User: The target is the recombination protein RecR from Clostridium botulinum: MDFYPIAIEKLIEEFAKLPGIGYKTAQRLTLYVLNLPKEEVKEFSEALVKARGTIKYCSVCGNFTDKDPCAICSNPNRNKSIICVIEQPKDIMSMEKIREYNGVYHVLHGNISPMAGRGPEDIKLKELIRRIDGSVNEVIVATNPNVEGEATAMYISKILKPLGVKVTRIAHGVPVGGDLEYADEVTLAKALEGRIEL

The starting design is a minibinder of 78 residues: SELERRMGRAIIRLADRFGLSLQDLEGLSASWARAFQGADPGMPYEDLVEEVVEALVRSRGLTPEQAEFFREELLRAR

Predicted complex (target, then binder):
């Protein structure tokens, strides 16, 4: 490891800074890149610089975008009366893949976590509230199904429901094909609470 | 109701205009809901606005400037 030229060591160090990338993986990625044609490496480098320099967060919803407002917020065919609240921009992709949702989104860029010292003021919640006008009929809270996600959903509900906005929580259930024995306590409690009459 | 949402928008605008915290907004939202639900449904709109404003001044301690802004926003929500 200590016999690489300085340029190779520097590249290994840069890859190793990425989350989930240890030294061995960073070394493998570095050597792979060094075996690419120089023009392909140039294209990769330019893509990195361009993405970091041009991609921003949508001022309306907080999604990744190269134009503000983003493609979803700017789409006249989207139902702007329904806002789906999510924690991170990547969650939008998950919702879009099912192709069943035609509303818009709001990205909080986090969750409420007393354990982490993160309160309502530390996430984009004020921005969500500013979006609520007379035209918004429903806010769907699709934060993750954990303690923090539920705390976030409860807080949003406390503010918005008294103002006449319908606030709903994305349903949580036991996965299809799963055994009840292996479901965690929060999942089982929420599944039981969400039971339906046949 | 649509009217309830339009009046609720005045609460959001009050909080934004005066830089109120999310904790203050939570309290305002709760007080607004109680005042609105307790009001006489046959009341003229202008009287409803005054009753709600007075209730929030009592319960949340709105300043005269805040109360006047809130009143104006509620009258616009009609």
């Amino acid at each position: 490891m200590d016999f690489y030229p300085i340029a190779i060591e520097k590249l290994i160090e840069e890859f190793a800074k990425l989350p989930g990338i240890g030294y061995k993986t960073a070394q493998r990625l570095t050597l792979y890149v060094l075996n690419l044609p120089k023009e392909e490496v140039k294209e990769f480098s330019e893509a990195l610089v361009k993405a970091r320099g041009t991609i921003k967060y949508c001022s309306v919803c907080g999604n990744f975008t190269d134009k503000d407002p983003c493609a979803i917020c700017s789409n006249p065919n989207r139902n702007k009366s329904i806002i789906c609240v999510i924690e991170q921009p990547k969650d939008i992709m998950s919702m879009e893949k099912i192709r069943e949702y035609n509303g818009v989104y709001h990205v909080l860029h986090g969750n409420i976590s007393p354990m982490a010292g993160r309160g309502p003021e530390d996430i984009k919640l004020k921005e969500l509230i500013r979006r609520i006008d007379g035209s918004v009929n429903e806010v769907i809270v699709a934060t993750n199904p954990n303690v923090e996600g539920e705390a976030t959903a409860m807080y949003i509900s406390k503010i918005l429901k008294p103002l006449g906005v319908k606030v709903t929580r994305i349903a949580h259930g036991v996965p299809v094909g799963g055994d009840l024995e292996y479901a965690d306590e929060v999942t089982l409690a929420k599944a039981l609470e969400g039971r339906i009459e046949l | 109701s649509e009217l309830e949402r339009r009046m609720g928008r005045a609460i959001i605008r009050l909080a934004d205009r005066f830089g109120l915290s999310l904790q203050d907004l939570e309290g305002l939202s709760a007080s607004w809901a109680r005042a609105f639900q307790g009001a006489d449904p046959g009341m003229p709109y202008e009287d409803l606005v005054e009753e709600v404003v007075e209730a929030l001044v009592r319960s949340r301690g709105l300043t005269p400037e805040q109360a006047e802004f809130f009143r104006e926003e509620l009258l616009r929500a009609r």

Where do they meet?

Model: The binder's first two helices lie across target helices and loops spanning Pro120 to Asn137 and Tyr155 to Val165. Residues numbered 120 or higher are therefore the target's, and all lower numbers here are the binder's. The site combines nonpolar side chains, including Ile129, Ile132, Ile159 and Leu163, with charged ones such as Arg130 and Lys158. Every structure and every change in binding comes from a computed prediction, with nothing measured.

User: Is Ala33 to Tyr a favourable replacement in the starting design?

Model: No, it is predicted to be strongly unfavourable. Ala33, in the second helix, rests against the target's Pro162, and with tyrosine there the binder has no reliable placement. A large ring may not fit where a methyl group sits. The start remains the current lead.

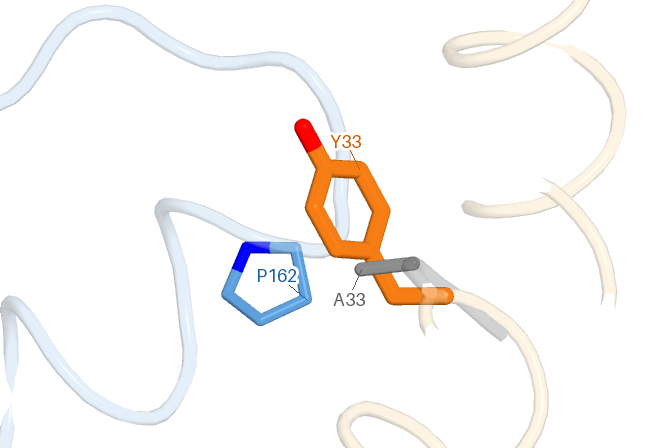
Ala33 to Tyr beside target Pro162, with the old side chain in gray, the new one in orange and the target in blue. Dashes in these pictures mark polar contacts in a single prediction; the text counts only contacts that most of the models share.

User: Rate Leu22 to Phe as positive, negative or null for affinity.

Model: Negative, by a large predicted margin. Leu22, in the second helix, nestles among the target's Pro120, Glu121, Leu125, Lys126 and Tyr155, with backbone hydrogen bonds to Glu121 and Tyr155. The variant yields no convincing complex, perhaps because a flat, rigid ring fits this pocket less well than branched leucine. Leucine stays.

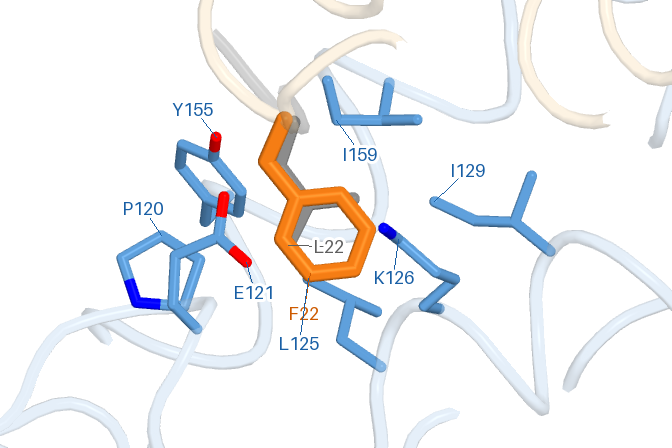
Leu22 to Phe among target residues including Pro120, Leu125 and Tyr155.

User: Does the Ala33 to Phe variant lose affinity?

Model: Yes, it is predicted to, though less severely than with tyrosine. The contact with Pro162 again gives way to an uncertain arrangement. Since both rings fare poorly, bulk seems a likelier cause than tyrosine's hydroxyl alone. The current lead is unchanged.

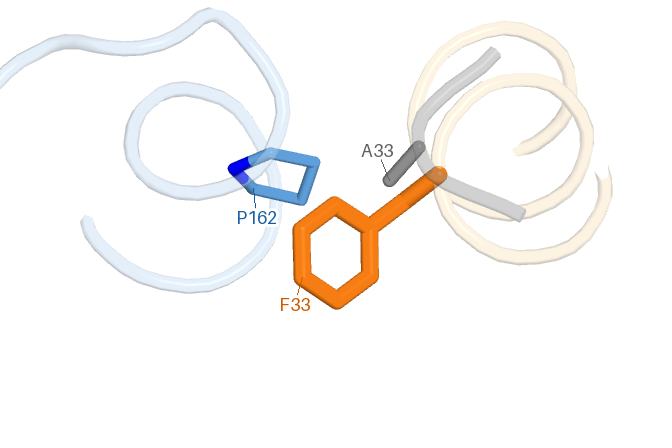
Ala33 to Phe beside target Pro162.

User: Estimate whether Leu22 to Ala with Ala33 to Gly improves, impairs or maintains binding.

Model: The pair is expected to impair it greatly and is dropped. No dependable docking emerges. Alanine would leave much of Leu22's pocket empty, while glycine removes the methyl facing Pro162 and tends to loosen helices. Either or both could be responsible.

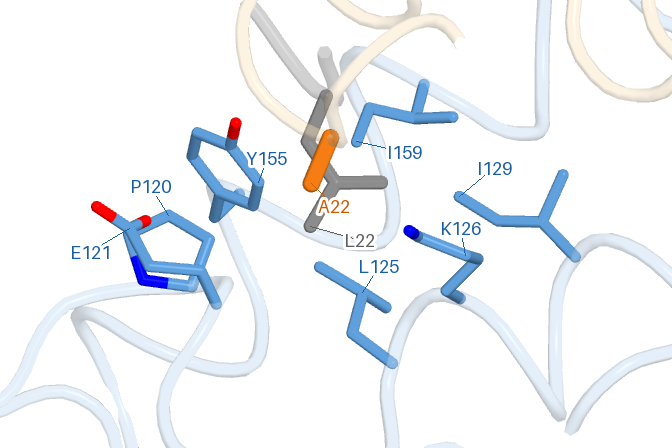
Leu22 to Ala among target residues including Pro120, Leu125 and Tyr155.

User: Would one anticipate Ser21 to Leu binding less well than the current lead?

Model: Yes, much weaker binding is predicted, so serine stays. Ser21 lies in the loop before the second helix and only grazes the target's Glu121 and Lys126. The variant cannot be placed with confidence, and such faint original contacts do not explain why.

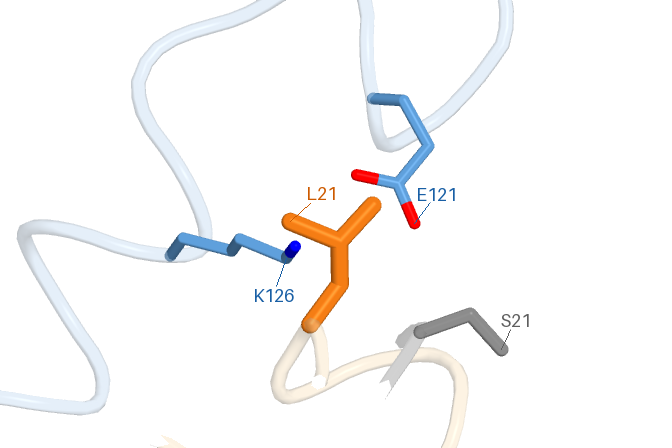
Ser21 to Leu, laid onto the earlier design's pose, near target Glu121 and Lys126.

User: Is Trp32 to Phe a favourable change?

Model: Yes, it is predicted to be highly favourable, and it becomes the current lead. Trp32, in the second helix, leans on the target's Leu163 and donates a hydrogen bond to the backbone of Pro162. Phenylalanine gives up that bond but keeps the Leu163 contact. The smaller ring may sit more comfortably on this nonpolar surface, although the contacts alone do not account for the gain.

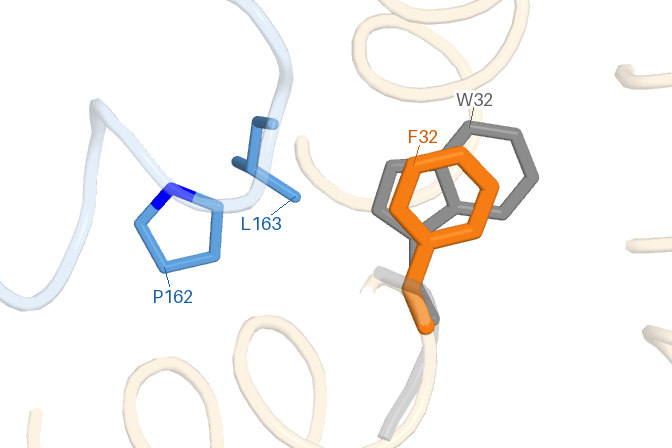
Trp32 to Phe beside target Pro162 and Leu163.

User: How would you rate Leu25 to Lys for affinity?

Model: Strongly negative in the prediction, so it is not kept. Leu25 reaches from the second helix to the target's Ile129 and Ile159, whereas the lysine variant finds no settled position. The probable cost is burying a charge between oily side chains that cannot compensate for it.

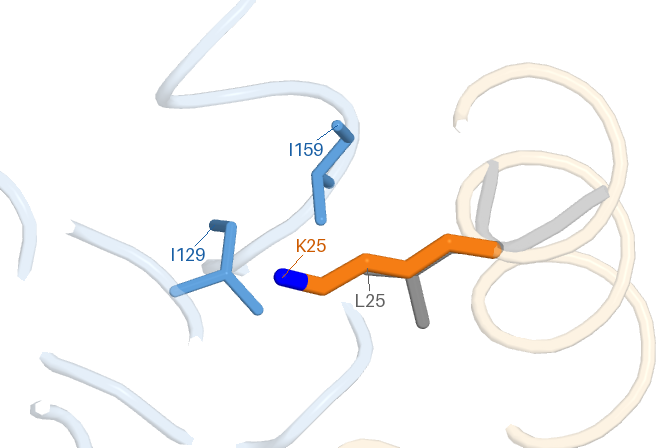
Leu25 to Lys, laid onto the earlier design's pose, near target Ile129 and Ile159.

User: Does the Ile11 to Val variant lose affinity?

Model: No, it gains predicted affinity, and Val11 joins Phe32 in the current lead. This position in the first helix touches the target's Leu163 before and after. Valine is likewise branched and nonpolar but one carbon smaller, which might ease the fit. The unchanged contact leaves the reason open.

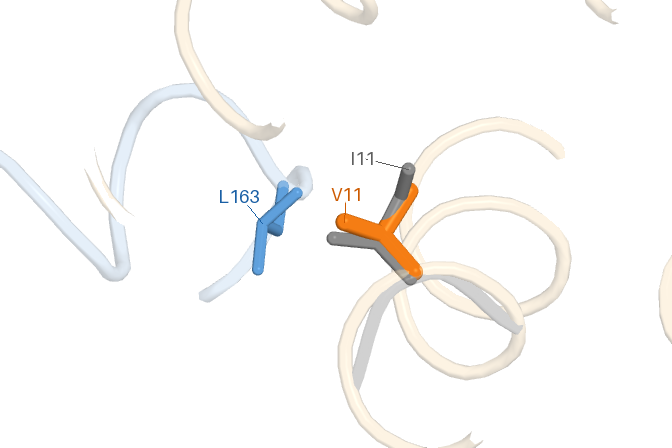
Ile11 to Val beside target Leu163.

User: Estimate what Glu4 to Leu with Ser29 to Leu does to binding.

Model: It is expected to impair binding severely, and neither replacement is carried forward. Ser29, in the second helix, sits against the target's Ile159, Pro162 and Leu163 and hydrogen bonds to the Ile159 backbone. Leucine keeps those neighbours but cannot make the bond. In the first helix, position 4 shifts from Gly164 to Leu163, and Val11 loses Leu163. Arg5 trades its Asn137 bond and its packing against Gly164 for bonds to the Asp133 and Gly164 backbones and a contact with Val165. Extra bulk at position 29 could be displacing the binder, but this round cannot separate the two replacements.

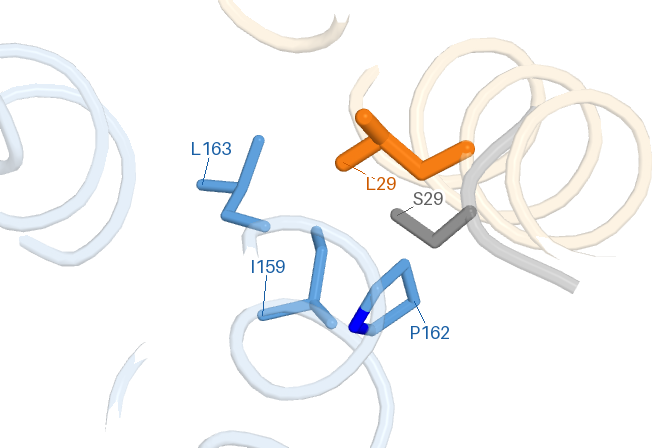
Ser29 to Leu beside target Ile159, Pro162 and Leu163.

User: Would one anticipate weaker binding from Glu4 to Ile with Arg9 to Tyr?

Model: No, better binding is predicted, and both enter the current lead. Both lie in the first helix. Ile4 meets the target's Gly164 as glutamate did, while Tyr9 lies against Ile132 and Asp133, where arginine met Asp133 and Gly134. A ring reaching nonpolar Ile132 is a plausible benefit, but the gain belongs to the pair.

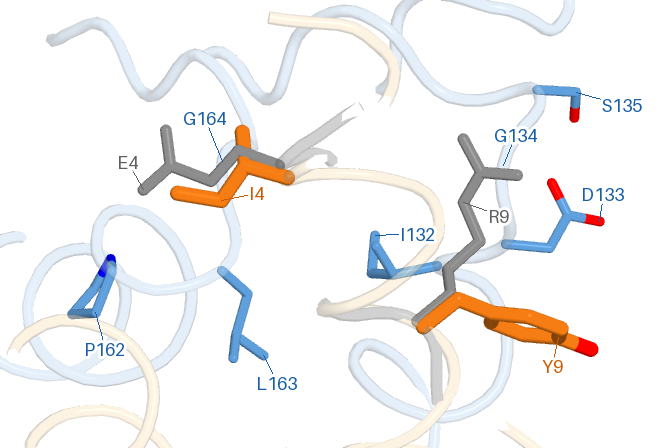
Arg9 to Tyr and Glu4 to Ile, with target residues including Ile132, Asp133 and Gly164.

User: Is Phe32 to Ala favourable?

Model: No, it is computed to be very unfavourable, so phenylalanine stays. Alanine loses Leu163 and has no lasting contact with the target. Ile4 also comes away from Gly164, and Ser29 no longer nestles against Ile159 and Pro162. Taken with tryptophan, this suggests a preferred size: large enough to reach Leu163, yet smaller than a double ring.

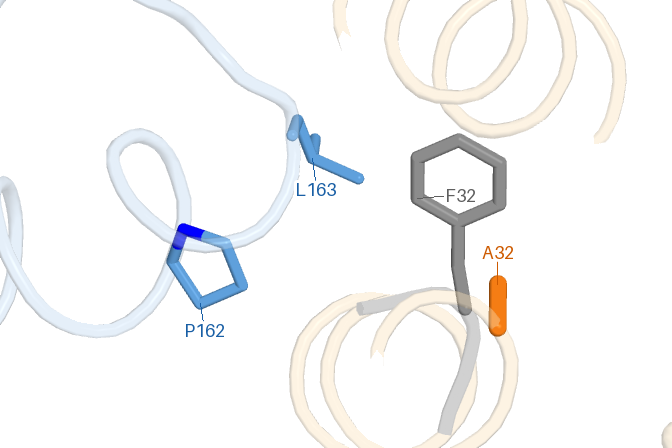
Phe32 to Ala beside target Pro162 and Leu163.

User: Rate Ala30 to Glu as positive, negative or null.

Model: Null, most likely, as predicted affinity hardly moves and the current lead stands. Either residue only brushes the target's Pro162 from the second helix, so the added charge can presumably remain in water.

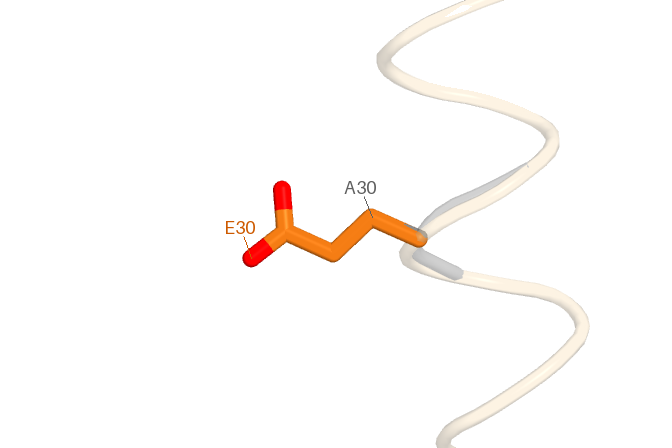
Ala30 to Glu, with no target residue close enough to be drawn.

User: Does the variant with Gly8 to Tyr and Gln23 to Leu lose affinity?

Model: Yes, a large loss is predicted, and both are set aside. Gly8 in the first helix lies just within reach of the target's Leu163, and Gln23 in the second skims Glu121 and Tyr155. The variant has no trustworthy bound structure. There may be no room for a ring at position 8, but neither replacement is tested alone.

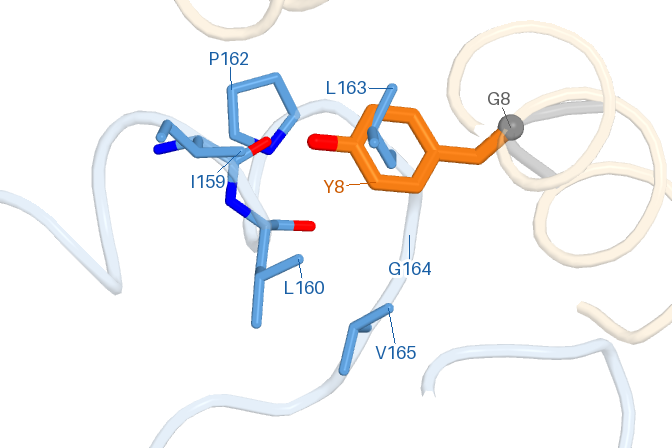
Gly8 to Tyr, laid onto the earlier design's pose, near target residues including Pro162, Leu163 and Gly164.

User: Estimate whether Arg5 to Phe improves, impairs or maintains binding.

Model: It is expected to impair binding, so arginine stays. Arg5, in the first helix, touches the target's Gly164 and hydrogen bonds to Asn137. Phenylalanine spreads over Ile132, Asp133, Gly134, Gly164 and Val165 but forms no such bond. These loops seem to suit a flexible hydrogen bond donor better than broad contact from a ring.

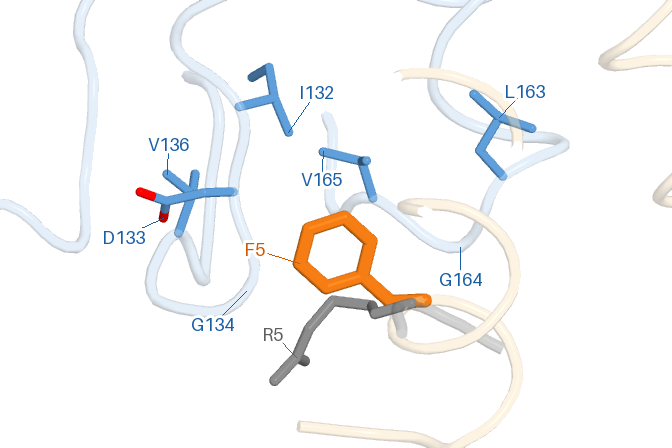
Arg5 to Phe among target residues including Ile132, Asp133, Gly164 and Val165.

User: Would one anticipate Ile4 to Glu with Gln23 to Asp binding less well than the current lead?

Model: No, comparable binding is predicted, and the current lead is retained. Glu4 still meets Gly164. Asp23 hydrogen bonds to the target's Tyr155 through both backbone and side chain, where glutamine made only faint contact. Leu22 gains Ile159, but Glu26 loses its salt bridge to Lys158, so gains and losses may cancel. The result hints that Tyr9 matters more than Ile4, though Asp23 could be masking a loss.

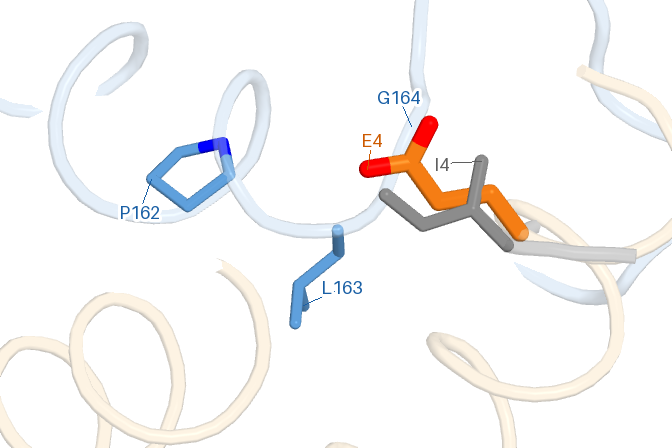
Ile4 to Glu beside target Pro162, Leu163 and Gly164.

User: Is Asp16 to Gly a favourable change?

Model: It is predicted to be neutral, and aspartate stays. Asp16, in the first helix, forms a salt bridge with the target's Arg130, while glycine makes no persistent contact. The bridge seems to add little, as is common when water competes for both charges.

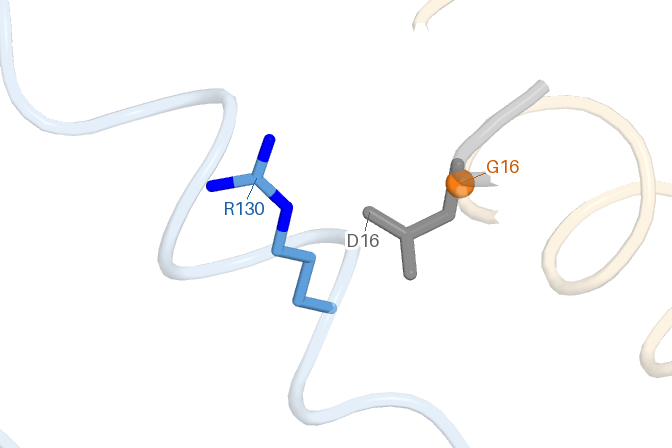
Asp16 to Gly beside target Arg130.

User: Which design comes out best overall?

Model: The one carrying Glu4 to Ile, Arg9 to Tyr, Ile11 to Val and Trp32 to Phe. It has a confidently modelled interface and is predicted to bind far better than the start.

Its sequence is: SELIRRMGYAVIRLADRFGLSLQDLEGLSASFARAFQGADPGMPYEDLVEEVVEALVRSRGLTPEQAEFFREELLRAR

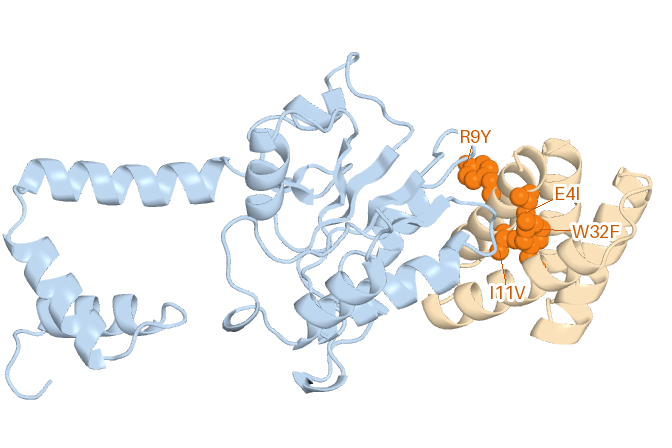
The whole final complex, with the target in pale blue, the binder in pale orange and the side chains that differ from the start as orange spheres.

User: What does this target want from a binder?

Model: The predictions favour a nonpolar core of carefully sized side chains. Leu22 fills the pocket by the target's Leu125, Leu25 and Ile12 cover Ile129 and its neighbours, and Phe32 and Val11 meet Leu163, with small Ala33 against Pro162.

Around that core, they favour Arg5 bonding to Asn137 and Ser21 in the binder's loop. Paired replacements give less direct support to Tyr9 with Ile4, a small hydrogen bond donor at position 29, and glycine at position 8. Positions 16 and 30 tolerate the replacements tried, as does Asp23 alongside Glu4.

They argue against rings at positions 5, 22 and 33, lysine at 25, leucine at 21, and either tryptophan or alanine in place of Phe32.